Client: The target is a DUF3088 domain-containing protein from Alphaproteobacteria: MKDTLYILTPGFEDPAYPGKTFYCWHCALMEGVLASFPDLADRLDVRRIAWPKPRRDVAELLGEDNQSLPVLILAEGGFINDKDAILAALTERHGFPHPHP

My starting minibinder is: MKEEEKKLVARITFKNGSTVEVYVYERNGKYYAEFDIYDKNGEYKFNMVFYSSDDDEPLEEIIERGIRFIERLLQ

In silico complex, binder last:
């Protein structure tokens, strides 16, 4: 069973800001890391989901209060929804290079 | 579905000065252990949550897995 990384699909609209499209900074970072190391990225199950809540796949698994993305779901049971902690876990578990300081 | 309120069950200080607060809650009949991580200055950094992938895993083991994981991550 693989670790699963959930990422927001870029180019979404937010009704609070009509007329604009957005991307999530932290999800874009994850996409760049995955694209840079495709052999390592193949160790993950990467899923892209739409911005509007409820984000049902995530909410059903983690609860409605834990829908922020990106989120890393650990194969043995657990989740990490902090960008820096996700990157650290990718290094520790899957051998991704460290983010440069 | 309604989640139980979190209960603080442990506070751990590591040698590097980081602290971790361990909260437990229940959701859909499963236990979750949330670890809130603070740096050496007492500032909140992030959290992680651990839960059973097997319905038989006792809460104590979930907490132990979380502690070991965080120790490796914070090294």
């Amino acid at each position: 069973m693989k670790d699963t990384l959930y990422i927001l699909t870029p180019g979404f609209e937010d009704p609070a800001y009509p007329g604009k499209t957005f991307y999530c900074w932290h999800c874009a970072l994850m996409e760049g890391v995955l694209a840079s190391f495709p052999d390592l990225a193949d160790r993950l199950d990467v899923r892209r989901i739409a911005w509007p809540k409820p984000r049902r796949d995530v909410a059903e698994l983690l609860g409605e209060d834990n829908q922020s993305l990106p989120v890393l779901i650990l194969a043995e049971g657990g989740f990490i929804n902090d960008k820096d902690a996700i990157l650290a876990a990718l290094t520790e578990r899957h051998g991704f290079p460290h983010p440069h300081p | 579905m309604k989640e139980e309120e979190k209960k603080l069950v442990a506070r751990i200080t590591f040698k590097n000065g980081s602290t971790v607060e361990v909260y437990v809650y229940e959701r859909n009949g499963k236990y979750y252990a949330e670890f809130d991580i603070y740096d050496k200055n007492g500032e909140y950094k992030f959290n992680m949550v651990f839960y059973s992938s097997d319905d038989d895993e006792p809460l104590e083991e979930i907490i132990e897995r979380g502690i070991r994981f965080i120790e490796r991550l914070l090294q």

Consultant: All structures and binding effects here are computed predictions that only experiments could confirm.

Client: The binder's R72, in helix 1, forms a salt bridge with target E92. Can I order R72→E without worrying about losing binding?

Consultant: Yes, predicted binding holds steady. The bridge gives way to two neighboring negative charges, so it apparently contributes little. The parent, meaning the best design so far, keeps R72.

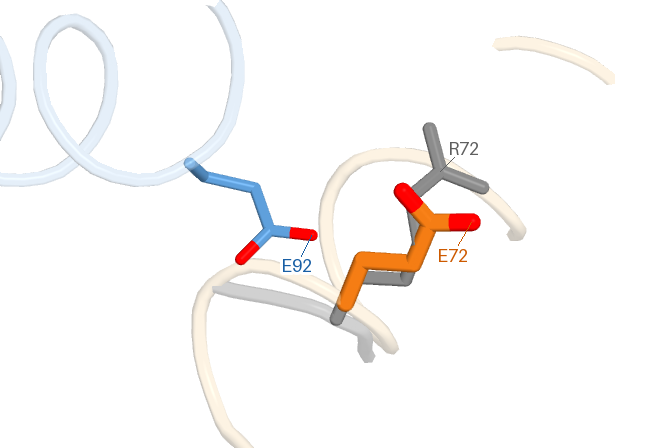
R72→E beside target E92, with the old side chain gray, the new one orange and the target's residues blue. Dashes in these pictures mark polar contacts in a single prediction; the discussion ignores those that don't recur across predictions.

Client: V49, in binder strand 4, rests against target F79, and their backbones hydrogen-bond. Is the V49→I mutant likely to gain or lose affinity?

Consultant: Likely neither; modelled affinity holds, and V49 stays. Isoleucine preserves both interactions while some contacts shift elsewhere. Both side chains suit strands, which probably keeps the backbones paired.

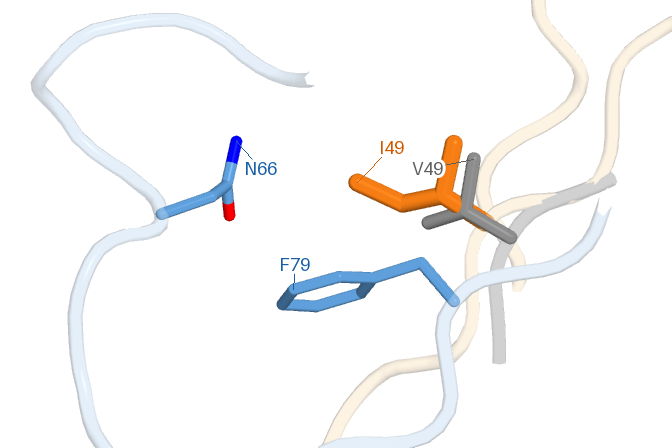
V49→I with target N66 and F79.

Client: On the same strand, F46 lies against target D82 and A85. Following F46→A, how does the binder compare with the parent?

Consultant: It is predicted to bind worse, so F46 remains. Alanine still meets D82 but loses A85, suggesting that the ring's reach is needed to cover this patch.

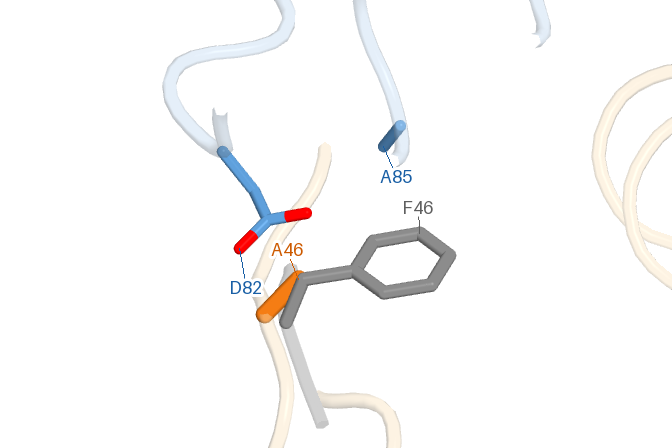
F46→A with target D82 and A85.

Client: M48, also in strand 4, contacts target I80. Does M48→I improve complementarity at the interface?

Consultant: Yes, predicted binding improves, and this mutant becomes the parent. Isoleucine touches the same I80, so the contacts don't explain the gain. Its stiffer, branched side chain may steady the strand while keeping the contact hydrophobic.

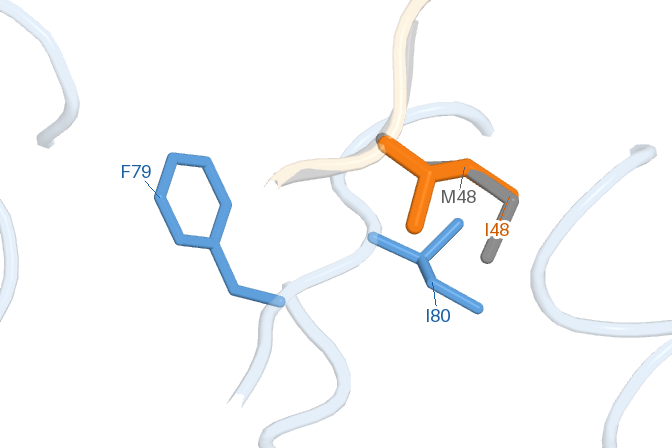
M48→I with target F79 and I80.

Client: Further along, the binder's Y51 nestles against target L61, G77 and G78, bonding backbone to backbone with G77. Describe the change in predicted affinity from Y51→W.

Consultant: Predicted affinity falls sharply, and the parent keeps Y51. No reliable bound arrangement emerges for the mutant. The larger ring may fit poorly where the two backbones come together.

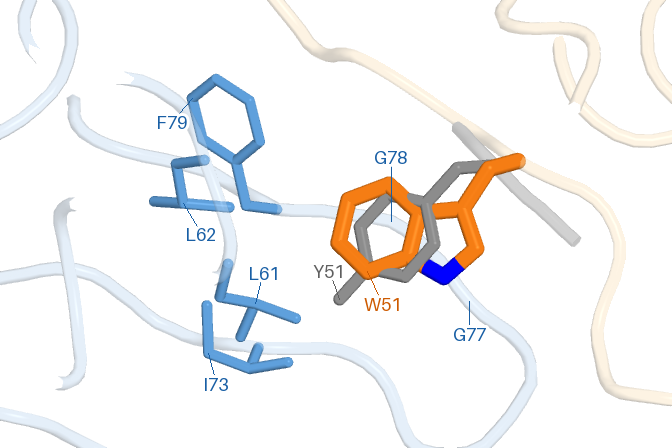
Y51→W with target L61, L62, I73, G77, G78 and F79.

Client: E57, in a binder loop, only grazes target E76. Is the E57→A mutant worse at binding than the parent?

Consultant: Yes, it is predicted to be far worse, so E57 stays. Alanine has no consistent target contact, binder S53 and R65 stop packing against E76, and binder R27 switches a backbone partner. Glutamate may help position neighboring residues, since its own faint contact hardly explains the drop.

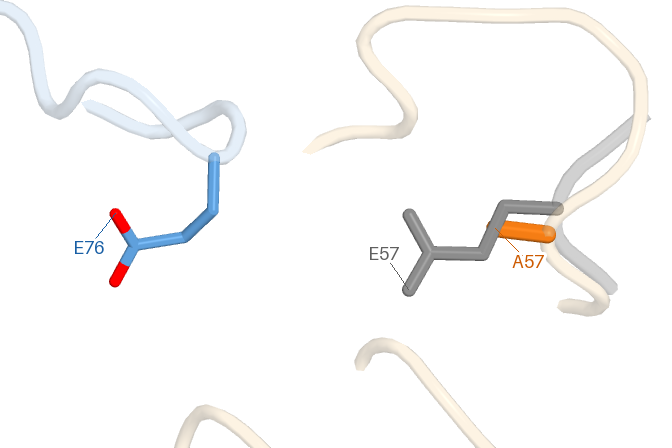
E57→A with target E76.

Client: N47, in binder strand 4, just brushes target N81. Can I order N47→S without risking binding?

Consultant: Yes, binding is expected to improve, and S47 joins I48 in the parent. Serine's contact with N81 is equally marginal, so the contacts leave the benefit unexplained.

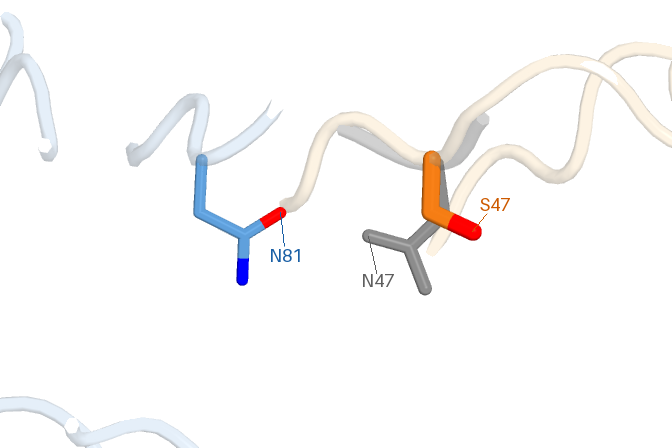
N47→S with target N81.

Client: R65, in the binder's helix, leans on target E76 and hydrogen-bonds to the backbones of E76 and G77. Assess whether R65→K is likely to gain or lose affinity.

Consultant: It is predicted to lose a great deal, so R65 remains. Lysine holds E76 but releases G77, and binder R27 and S53 each lose a bond to the target backbone. Arginine's broad guanidinium group probably bridges this stretch in a way that lysine's amine cannot.

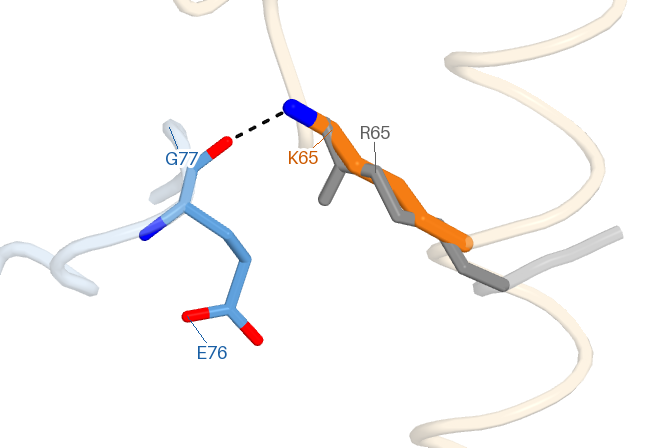
R65→K with target E76 and G77.

Client: Y25, in binder strand 2, lightly touches target N66 and F79. After Y25→F, how does binding compare with the parent's?

Consultant: Modelled binding is weaker, and Y25 is retained. Phenylalanine makes no lasting target contact. Binder Y32 loses its bond to the backbone of target L61, and binder R27 trades target E60 for L62. The tyrosine hydroxyl may help organize this side of the interface.

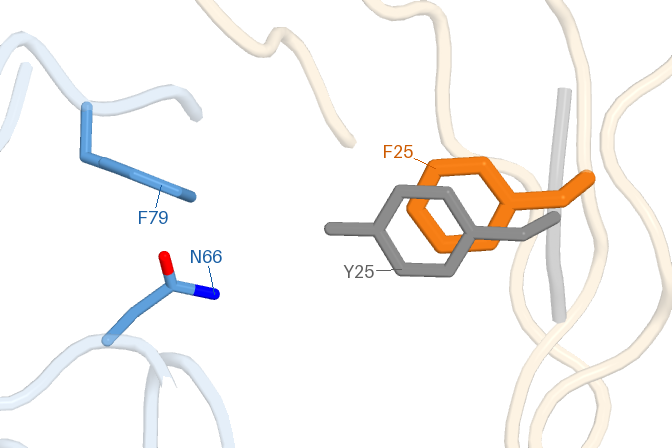
Y25→F with target N66 and F79.

Client: The binder's loop residue S53 hydrogen-bonds to the backbone of target E76. Does S53→R make the surfaces more complementary?

Consultant: No, predicted binding is about unchanged, so S53 stays. Arginine lies against target M1 and E76 and bonds to the backbone of L74 instead, plausibly an even exchange.

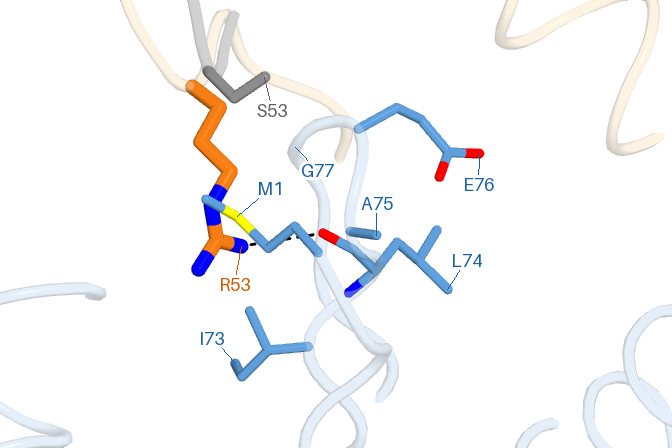
S53→R with target M1, I73, L74, A75, E76 and G77.

Client: Return to binder R65 and its bonds to the target backbone at E76 and G77. What happens to predicted affinity with R65→H?

Consultant: Predicted affinity falls steeply, and the parent keeps arginine. Histidine still touches and hydrogen-bonds to E76, but the backbone bonds disappear, as does the one from binder S53. Histidine is probably too short, and like lysine it misses G77.

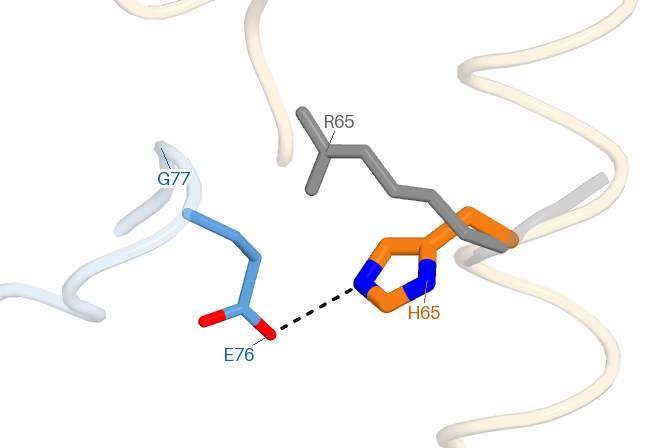
R65→H with target E76 and G77.

Client: F69, in the binder's helix, sits against target L74, I80 and R93. Is the F69→H mutant a worse binder than the parent?

Consultant: Yes, much worse in the predictions, so F69 remains. Histidine keeps only R93, and binder R27 loses contact with target L62. A smaller, polar ring seems ill suited to the hydrophobic surface of L74 and I80.

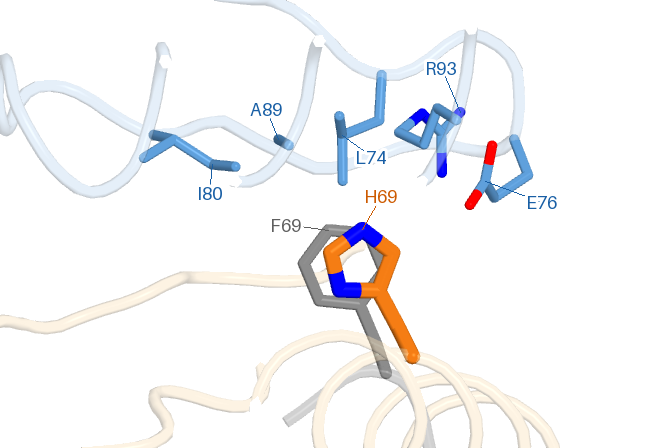
F69→H with target L74, E76, I80, A89 and R93.

Client: R27, in binder strand 2, hydrogen-bonds to the backbones of target E60 and L61 and touches L62 and G63. Can I order R27→F without fear of weakening binding?

Consultant: Yes, predicted binding improves, and the parent takes on F27. Phenylalanine gives up the hydrogen bonds and lies across L61, L62 and G63. Covering the leucines at this helix end appears to be worth more than bonding to its backbone.

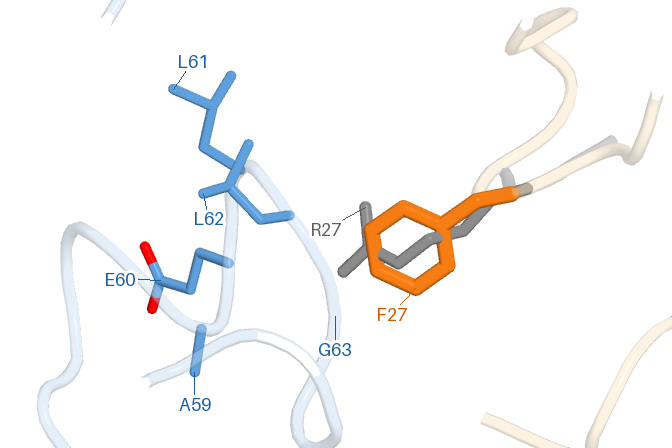
R27→F with target A59, E60, L61, L62 and G63.

Client: In this parent, Y51 still contacts target L61, G77 and G78 and pairs with the G77 backbone. Is Y51→W likely to gain or lose affinity alongside F27?

Consultant: A large loss is predicted, so tyrosine stays. Tryptophan keeps those interactions and adds target L62, I73 and F79. However, binder S53 loses its bond to target E76, while binder R65 loses its E76 packing and G77 bond. The bulkier ring may displace its neighbors, so touching more residues need not help.

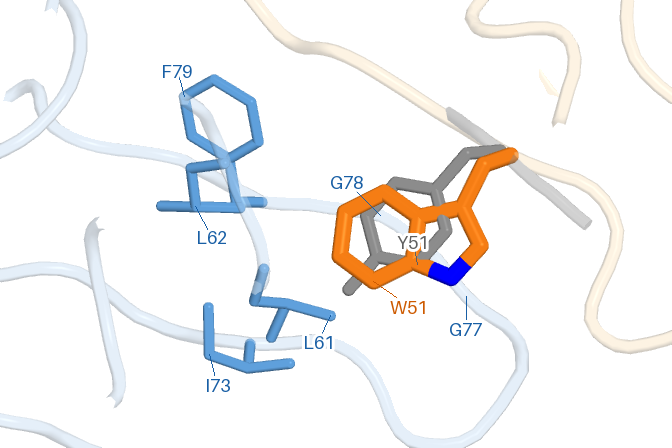
Y51→W with target L61, L62, I73, G77, G78 and F79.

Client: The binder's I48, in strand 4, rests on target I80. Following I48→R, how does the mutant compare with the parent?

Consultant: It is expected to bind far worse, and I48 is kept. The mutant cannot be placed on the target with any certainty. A long, charged side chain is probably costly to bury against I80, where methionine and isoleucine both offer a nonpolar partner.

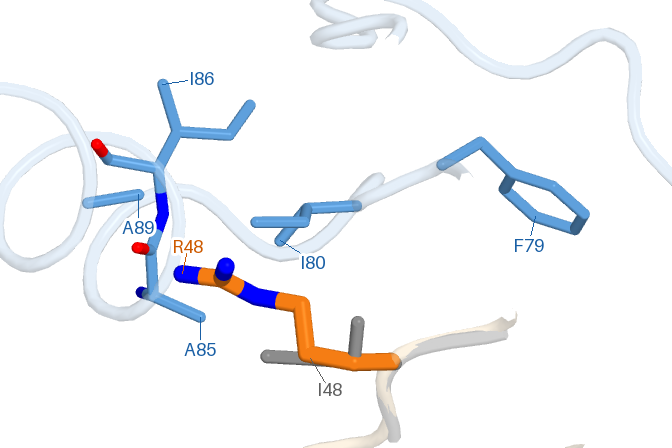
I48→R laid onto the parent's pose, with target F79, I80, A85, I86 and A89.

Client: Binder S53 still bonds from its loop to the backbone of target E76. Does S53→K improve the fit?

Consultant: No, computed binding is about the same, and the parent stands. Lysine bonds to the backbone of target A75 and touches G77. As with arginine, a new backbone partner seems to compensate for the old one.

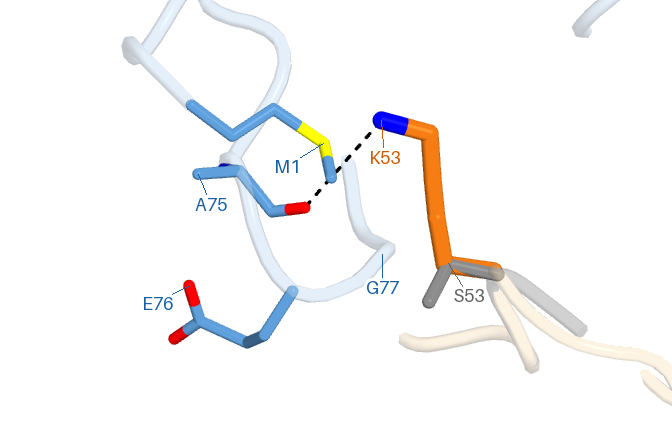
S53→K with target M1, A75, E76 and G77.

Client: Which design comes out best overall?

Consultant: The one carrying M48→I, N47→S and R27→F. It is predicted to bind far better than the starting design, with a confidently modelled interface. Its sequence is: MKEEEKKLVARITFKNGSTVEVYVYEFNGKYYAEFDIYDKNGEYKFSIVFYSSDDDEPLEEIIERGIRFIERLLQ

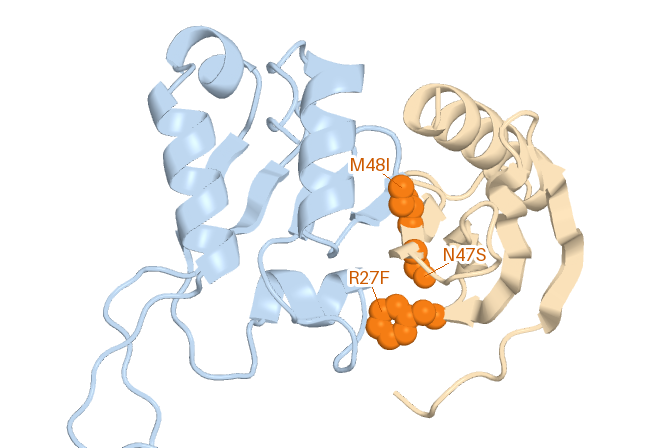
The whole final complex, with the target pale blue, the binder pale orange and the side chains that differ from the start as orange spheres.

Client: What does this target want from a binder?

Consultant: The predictions favor a binder strand that pairs with the backbone of target G77 and F79, surrounded by hydrophobic contacts. That means isoleucine at binder position 48 against target I80, and phenylalanines at 69 over L74 and I80, at 46 reaching A85, and at 27 covering L61 to G63. They also favor arginine at 65 to bridge the backbone of target E76 and G77, and tyrosine over tryptophan at 51. The binder's Y25, S47 and E57 are preferred despite scant direct contact, while positions 49, 53 and 72 tolerate the substitutions tried.

They argue against charge at 48, a polar ring at 69, extra bulk at 51, trimming 46 or 57 to alanine, removing the hydroxyl at 25, and treating lysine or histidine as a stand-in for R65.